User: The target is an antibiotic biosynthesis monooxygenase from Pseudomonadota.

Target sequence: MPISIVSKLTCKDGKQAEMVLALKAMRTAVQENEPGTIFFLIHKCRKDPVAYYIVEQYADEEAGDAHGKSDAFKKSVDSLHEVVDKPPEHFSMDLIV

Starting binder sequence: SNLTPEGERIYKRMKEVAYEVILEELLAGGMEPDRAKRSAERLARATEGIVYMLFVFMQRDKTPPTDETMRATVREYLKPYIDEVLQ

Backbone model:
Amino acid sequence: MPISIVSKLTCKDGKQAEMVLALKAMRTAVQENEPGTIFFLIHKCRKDPVAYYIVEQYADEEAGDAHGKSDAFKKSVDSLHEVVDKPPEHFSMDLIV
Amino acid sequence: SNLTPEGERIYKRMKEVAYEVILEELLAGGMEPDRAKRSAERLARATEGIVYMLFVFMQRDKTPPTDETMRATVREYLKPYIDEVLQ
């Protein structure tokens, strides 16, 4: 059963360029190392200039768990925490259609 | 992955705290004890990435976390997931 996750990241004001670079690096690492990932897409919010959304989908719970435990994820968190204003919000969802 | 021995110890403790908080909340929500233990184990695995992010953010403040602050932080951020399991 595919698992979808939406993550909201709030960027520190003035760090948007650094945020985009870090998020692109995270996507590259996920694409290269995590074959259970269906998609991993990064969005800039139109309304809030410091809000970024990652929309992710994994083949099953195991693939999603593996992402959260991965060295690539931890390295990405380590690079992102300096440009993210507060811990991200996460919403986990089951795919219906 | 570049954690000091102290950081590794704190992160390990935060993972333990996450399980404990989840279990406490599931039991308080009326879940049968054996099911609550299994559900807490599953949810702790599912939220390990969130717990790692919380750990990194706590390390930023350079204030050593206490069990009290770890529990409060974990409870706040895991509450939506806990509530979803209790539905």

Model: All structures and binding effects described here are computed predictions, and none comes from a measurement.

User: What happens with leucine in place of Phe57 and glutamate in place of Arg60, both in the binder's second helix?

Model: The pair is predicted to be deleterious, with no reliable pose. In the starting design, our reference, Phe57 rests against the target's His81, Val84 and Lys86 through Pro88, while Arg60 hydrogen-bonds to the backbone of His81 and Val84. Leucine offers less surface and glutamate cannot donate those bonds, so either could be responsible.

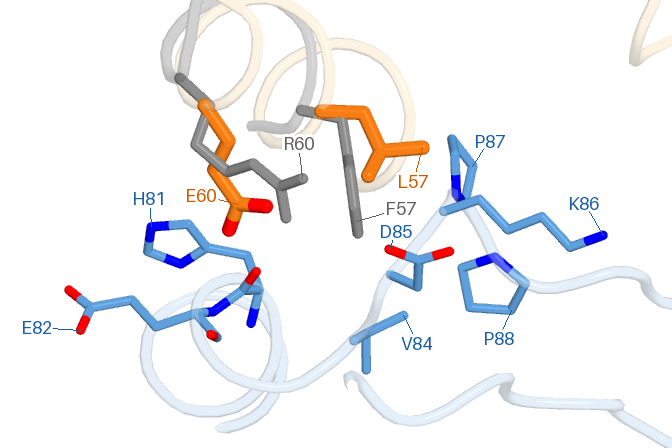
Leucine in place of Phe57 and glutamate in place of Arg60, overlaid on the earlier pose near target His81, Val84 and Pro87, with old side chains gray, new ones orange and target residues blue. Throughout, dashed lines are the polar contacts of just the one model drawn; the text counts only contacts that most of the models share.

User: What about glutamate in place of Tyr52 and histidine in place of Glu84?

Model: Computed binding goes down, and the binder's placement becomes uncertain. Tyr52, in the second helix, lies against the target's Lys74 and Val77 and hydrogen-bonds to Asp78, which could repel glutamate. The binder's Glu84, in the third helix, only grazes target Ser92, though its share is unresolved.

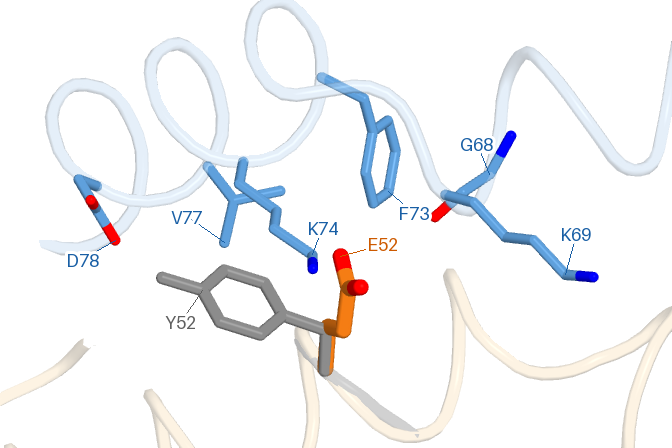
Glutamate in place of Tyr52, overlaid on the earlier pose near target Lys74, Val77 and Asp78.

User: And isoleucine in place of both Gly49 and Phe57?

Model: This variant is predicted to bind more weakly, without a dependable pose. Gly49, in the second helix, just brushes the target's Gly68 and Phe73. A branched side chain might crowd them, while isoleucine at 57 may cover less than the ring does.

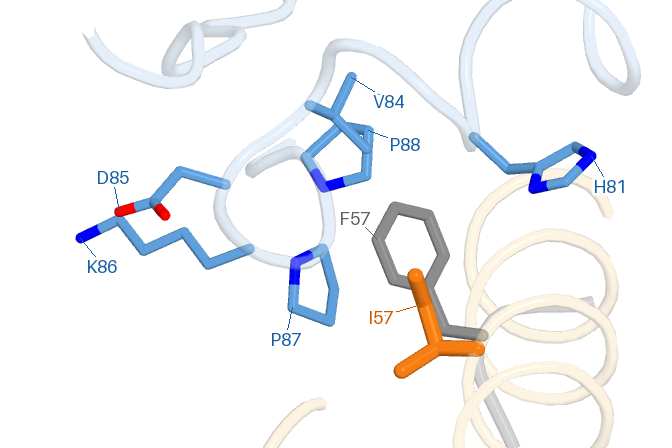
Isoleucine in place of Phe57, near target His81, Val84 and Pro87.

User: How does aspartate in place of Met53 fare, with methionine in place of Glu84?

Model: The pair is expected to reduce affinity, and no convincing complex emerges. Met53, in the second helix, nestles among the target's Phe73, Val77, Pro88 and His90. Burying a charge in these largely nonpolar surroundings is probably costly, although the substitutions are not separated.

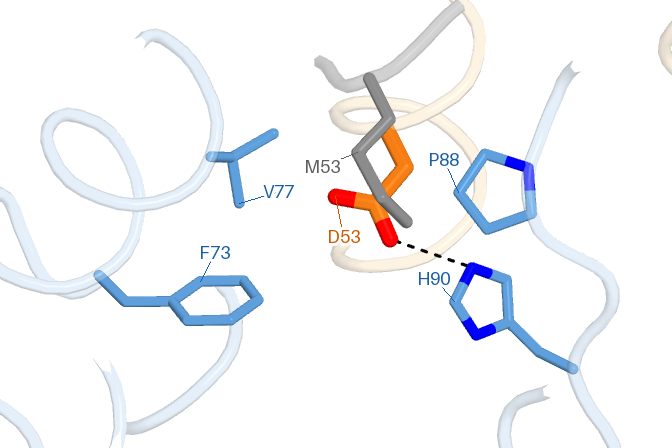
Aspartate in place of Met53, near target Phe73, Val77, Pro88 and His90.

User: Suppose the binder has serine in place of Phe57 and aspartate in place of Tyr77.

Model: Predicted binding weakens, leaving the pose in doubt. Phe57 and the third helix's Tyr77 both touch the target's Pro87. Aromatic rings pair well with proline, and small polar replacements presumably give up that fit.

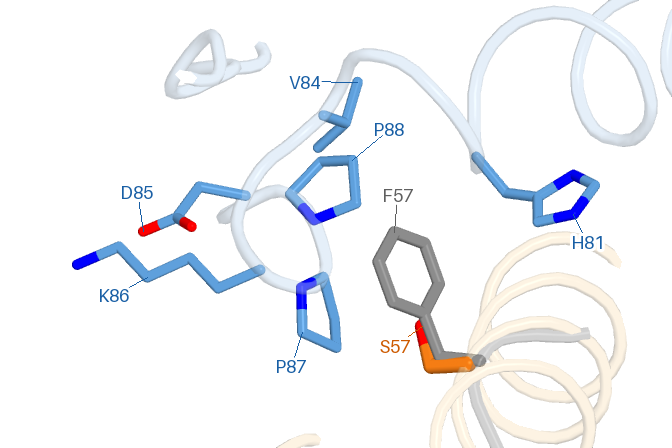
Serine in place of Phe57, overlaid on the earlier pose near target Val84, Pro87 and Pro88.

User: What of leucine in place of both Arg45 and Met53?

Model: These substitutions are predicted to be deleterious, with no trustworthy placement. Arg45, in the second helix, only skims the target's Asp65 and Lys69. Leucine keeps position 53 hydrophobic but is shorter and branched, so shape may matter there, unless losing the arginine is the cause.

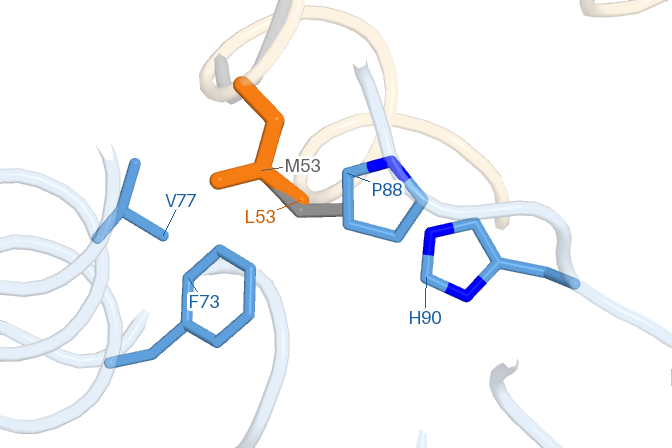
Leucine in place of Met53, overlaid on the earlier pose near target Phe73, Val77 and Pro88.

User: What does histidine in place of Tyr52 do alone?

Model: It is expected to reduce affinity, and the pose is unresolved. The smaller ring probably cannot both cover the target's Lys74 and Val77 and reach Asp78 as tyrosine does.

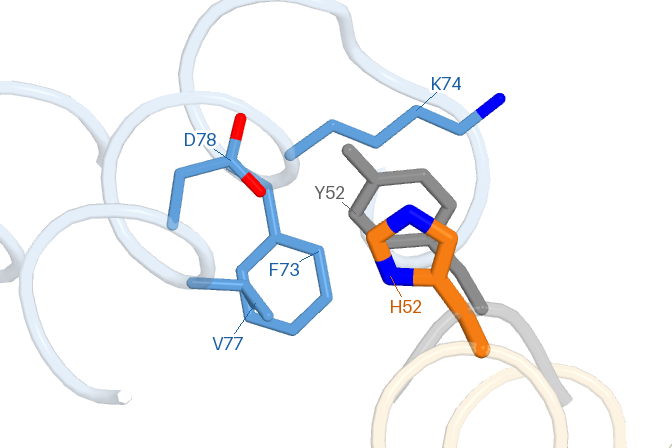
Histidine in place of Tyr52, near target Lys74, Val77 and Asp78.

User: And histidine in place of Tyr52 together with alanine in place of Phe57?

Model: Computed binding falls below the reference, again without a settled pose. Alanine removes the ring beside the target's Pro87, but the histidine is unfavorable by itself, so alanine's own effect is unknown.

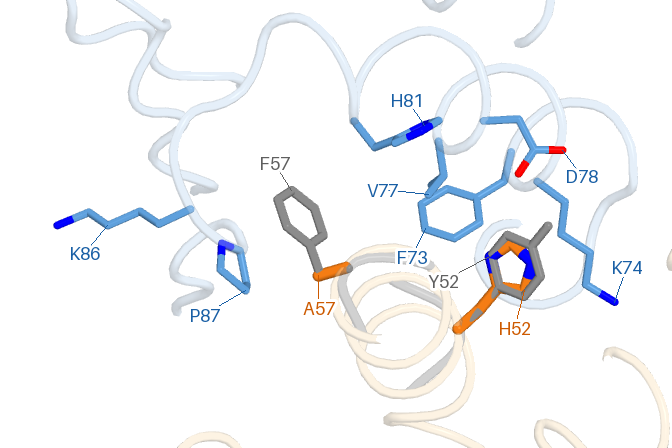
Histidine in place of Tyr52 and alanine in place of Phe57, overlaid on the earlier pose near target Val77, Asp78, His81 and Pro87.

User: What about arginine in place of Gly49 and lysine in place of Tyr81?

Model: The variant is predicted to bind more weakly, and its position is unclear. Arginine may be too bulky beside the target's Gly68 and Phe73. Lysine may also disrupt the hydrogen bond from the third helix's Tyr81 to the backbone of target His90.

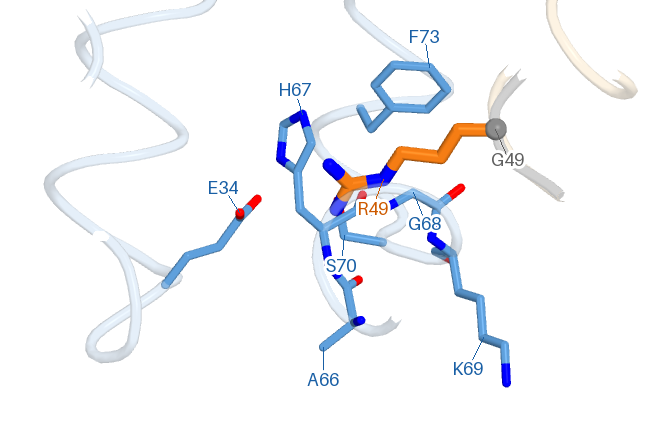
Arginine in place of Gly49, overlaid on the earlier pose near target Gly68, Lys69 and Phe73.

User: How about lysine in place of Glu76 and arginine in place of Pro80, in the third helix?

Model: The pair is predicted to be beneficial and becomes the reference. Neither original residue steadily touches the target, nor does Lys76. Arg80, however, hydrogen-bonds to the backbone of target His90 and leans against Phe91, while the binder's Arg42 loses its salt bridge to target Asp65. The new contacts may help, as may removing a helical proline, but neither substitution is isolated.

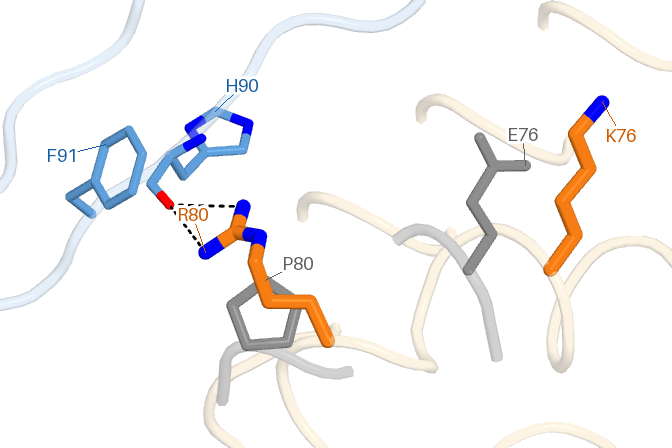
Arginine in place of Pro80 and lysine in place of Glu76, with target His90 and Phe91.

User: From there, what about aspartate in place of Arg60 and leucine in place of Arg80?

Model: Computed binding goes down. Asp60 hydrogen-bonds to the target's His81 but lacks arginine's bonds to the backbone of His81 and Val84. Leu80 still touches target Phe91 but loses the His90 bond. These losses may outweigh relief of the repulsion between Arg60 and target Lys12.

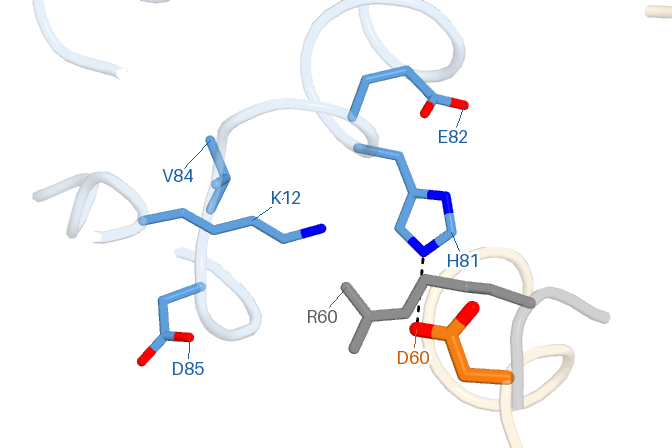
Aspartate in place of Arg60, near target Lys12, His81 and Val84.

User: What happens with tryptophan in place of Met53?

Model: It is expected to enhance affinity greatly, making this the new reference. Tryptophan keeps methionine's contacts with the target's Val77 and Pro88, gives up Phe73 and His90, and reaches Leu9, Leu80, His81 and Val84. The broad indole appears to fill a hydrophobic pocket that methionine only partly occupies. The binder's Phe57 also gains contact with target Asp85.

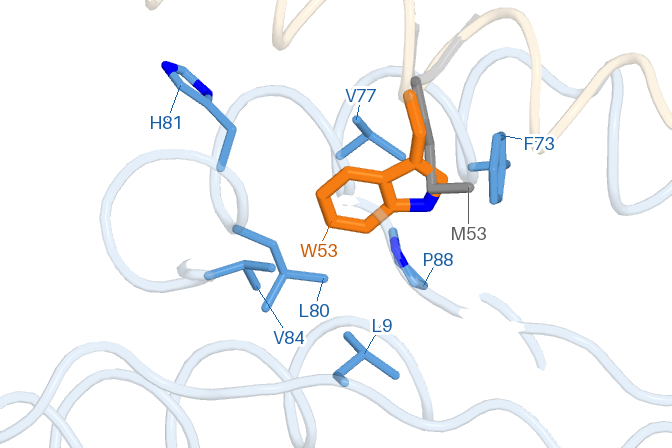
Tryptophan in place of Met53, among target Leu9, Val77, Leu80, His81, Val84 and Pro88.

User: And serine in place of Arg80?

Model: That is predicted to be neutral, so the reference stays. Arg80 now forms a salt bridge with the target's Glu89 besides its His90 and Phe91 contacts, and serine keeps none of these. The binder's Arg60 gains a bond to the backbone of target Asp85. Arginine's contacts at 80 therefore seem dispensable, at least with Trp53 present.

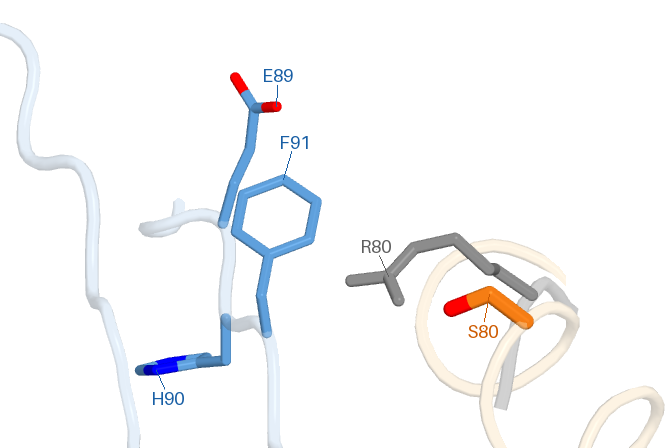
Serine in place of Arg80, near target Glu89, His90 and Phe91.

User: What about methionine in place of Trp53, with threonine in place of Arg80?

Model: This variant is predicted to bind far more weakly. Methionine returns to its earlier contacts, abandoning the target's Leu9, Leu80, His81 and Val84, and Thr80 makes no lasting contact. The binder's Tyr52 and Phe57 also lose touch with target Phe73 and Asp85, respectively. Given the single substitutions at 53 and 80, losing tryptophan is the likely main cause.

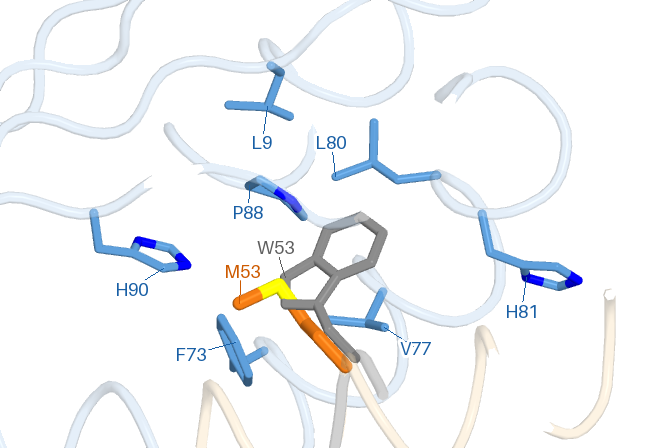
Methionine in place of Trp53, near target Leu9, Phe73, Val77 and Pro88.

User: How does lysine in place of Arg45 fare, with phenylalanine in place of Tyr81?

Model: Computed binding is essentially unchanged, and neither is kept. Lysine, like arginine, only grazes the target's Asp65. Phenylalanine lacks the hydroxyl that bonds to the backbone of target His90 but rests against that residue instead, which may compensate.

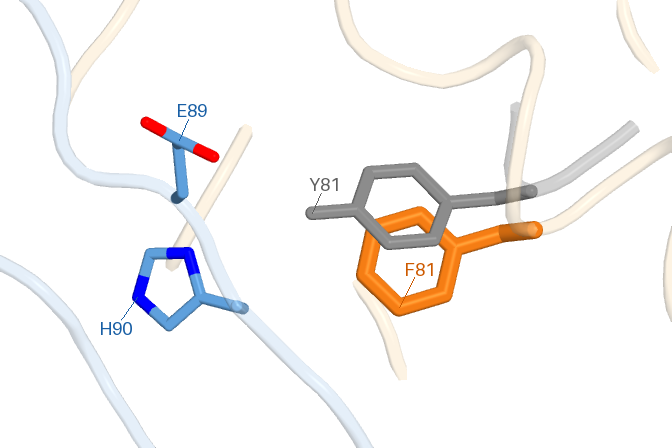
Phenylalanine in place of Tyr81, near target Glu89 and His90.

User: What does glutamine in place of Tyr52 do?

Model: It is predicted to be strongly deleterious. Glutamine retains contact with the target's Phe73 but loses Lys74, Val77 and the Asp78 hydrogen bond. The binder's Trp53 also loses contact with target Leu9, suggesting that tyrosine helps seat its neighbor.

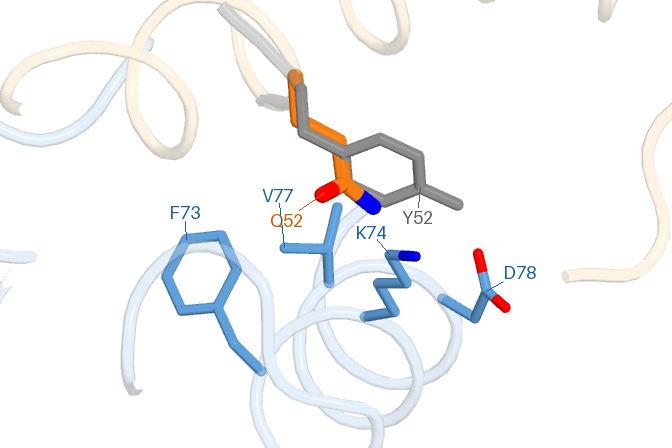
Glutamine in place of Tyr52, near target Phe73, Lys74, Val77 and Asp78.

User: And glutamine in place of both Arg45 and Tyr81?

Model: Computed binding goes up, and this becomes the reference. Gln45 hydrogen-bonds to the target's Lys69, which a neutral amide may suit better than a positive side chain. Gln81 preserves the bond to the backbone of target His90. The binder's Arg60 adds the Asp85 backbone bond, but that also appears in variants that do not improve. Neither glutamine can be credited alone.

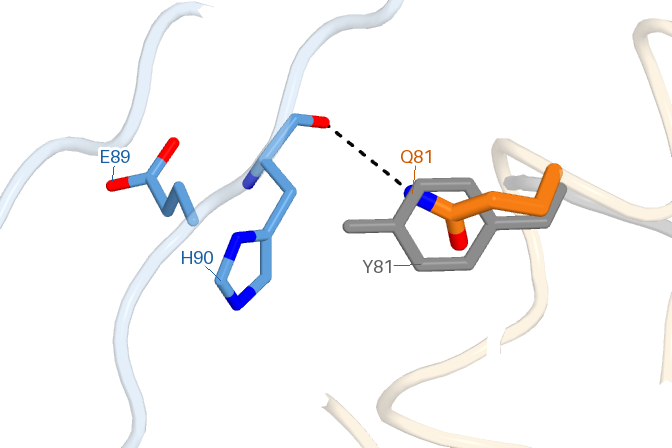
Glutamine in place of Tyr81, near target Glu89 and His90.

User: What about lysine in place of Asn2 and serine in place of Ala46?

Model: The pair is predicted to be neutral and is not carried forward. Asn2, in a binder loop, has only a glancing contact with the target's Asp78, and lysine has no steady one. In the second helix, alanine and serine at 46 both merely brush target Asp65.

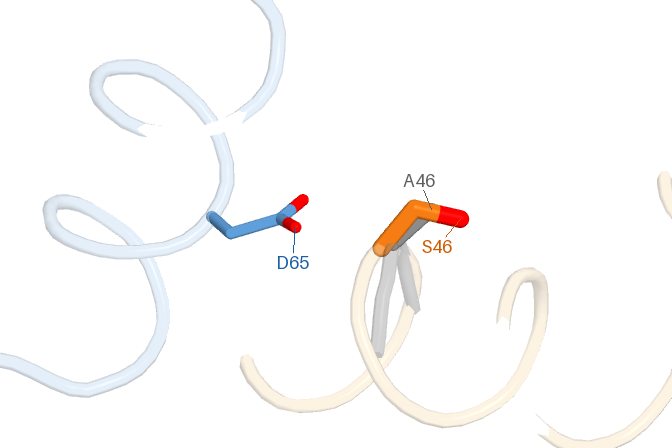
Serine in place of Ala46, near target Asp65.

User: Which design is best overall?

Model: The one combining Gln45, Trp53, Lys76, Arg80 and Gln81. It is predicted to bind far more tightly than the start, with a confidently modelled interface.

Its sequence is: SNLTPEGERIYKRMKEVAYEVILEELLAGGMEPDRAKRSAERLAQATEGIVYWLFVFMQRDKTPPTDETMRATVRKYLKRQIDEVLQ

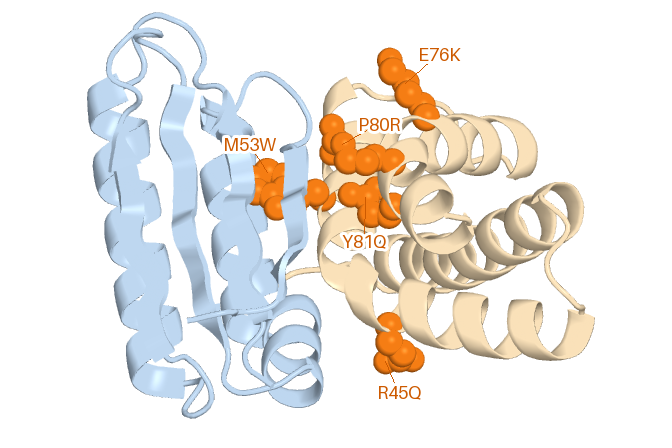
The final complex, with the target pale blue, the binder pale orange and side chains that differ from the start as orange spheres.

User: What does this target want from a binder?

Model: The predictions favor an aromatic core on the binder's second helix. The clearest preferences are tryptophan at 53, filling the pocket around the target's Leu9, Val77, Leu80 and Val84, and tyrosine at 52, covering Lys74 and Val77 while bonding to Asp78. Paired substitutions also support keeping Phe57 against target Pro87, and Arg60 donating hydrogen bonds to the target backbone at His81, Val84 and Asp85.

At the edges, the predictions favor glutamine at binder positions 45 and 81 as a pair, bonding to target Lys69 and the His90 backbone. Lys76 and Arg80 are also favored as a pair, though serine serves about as well at 80 once Trp53 is present.

They argue against smaller side chains at binder positions 52 and 53. Less certainly, because these come only in pairs, they disfavor losing the rings at 57 and 77, acidic residues at 52, 53 or 60, and bulk at Gly49.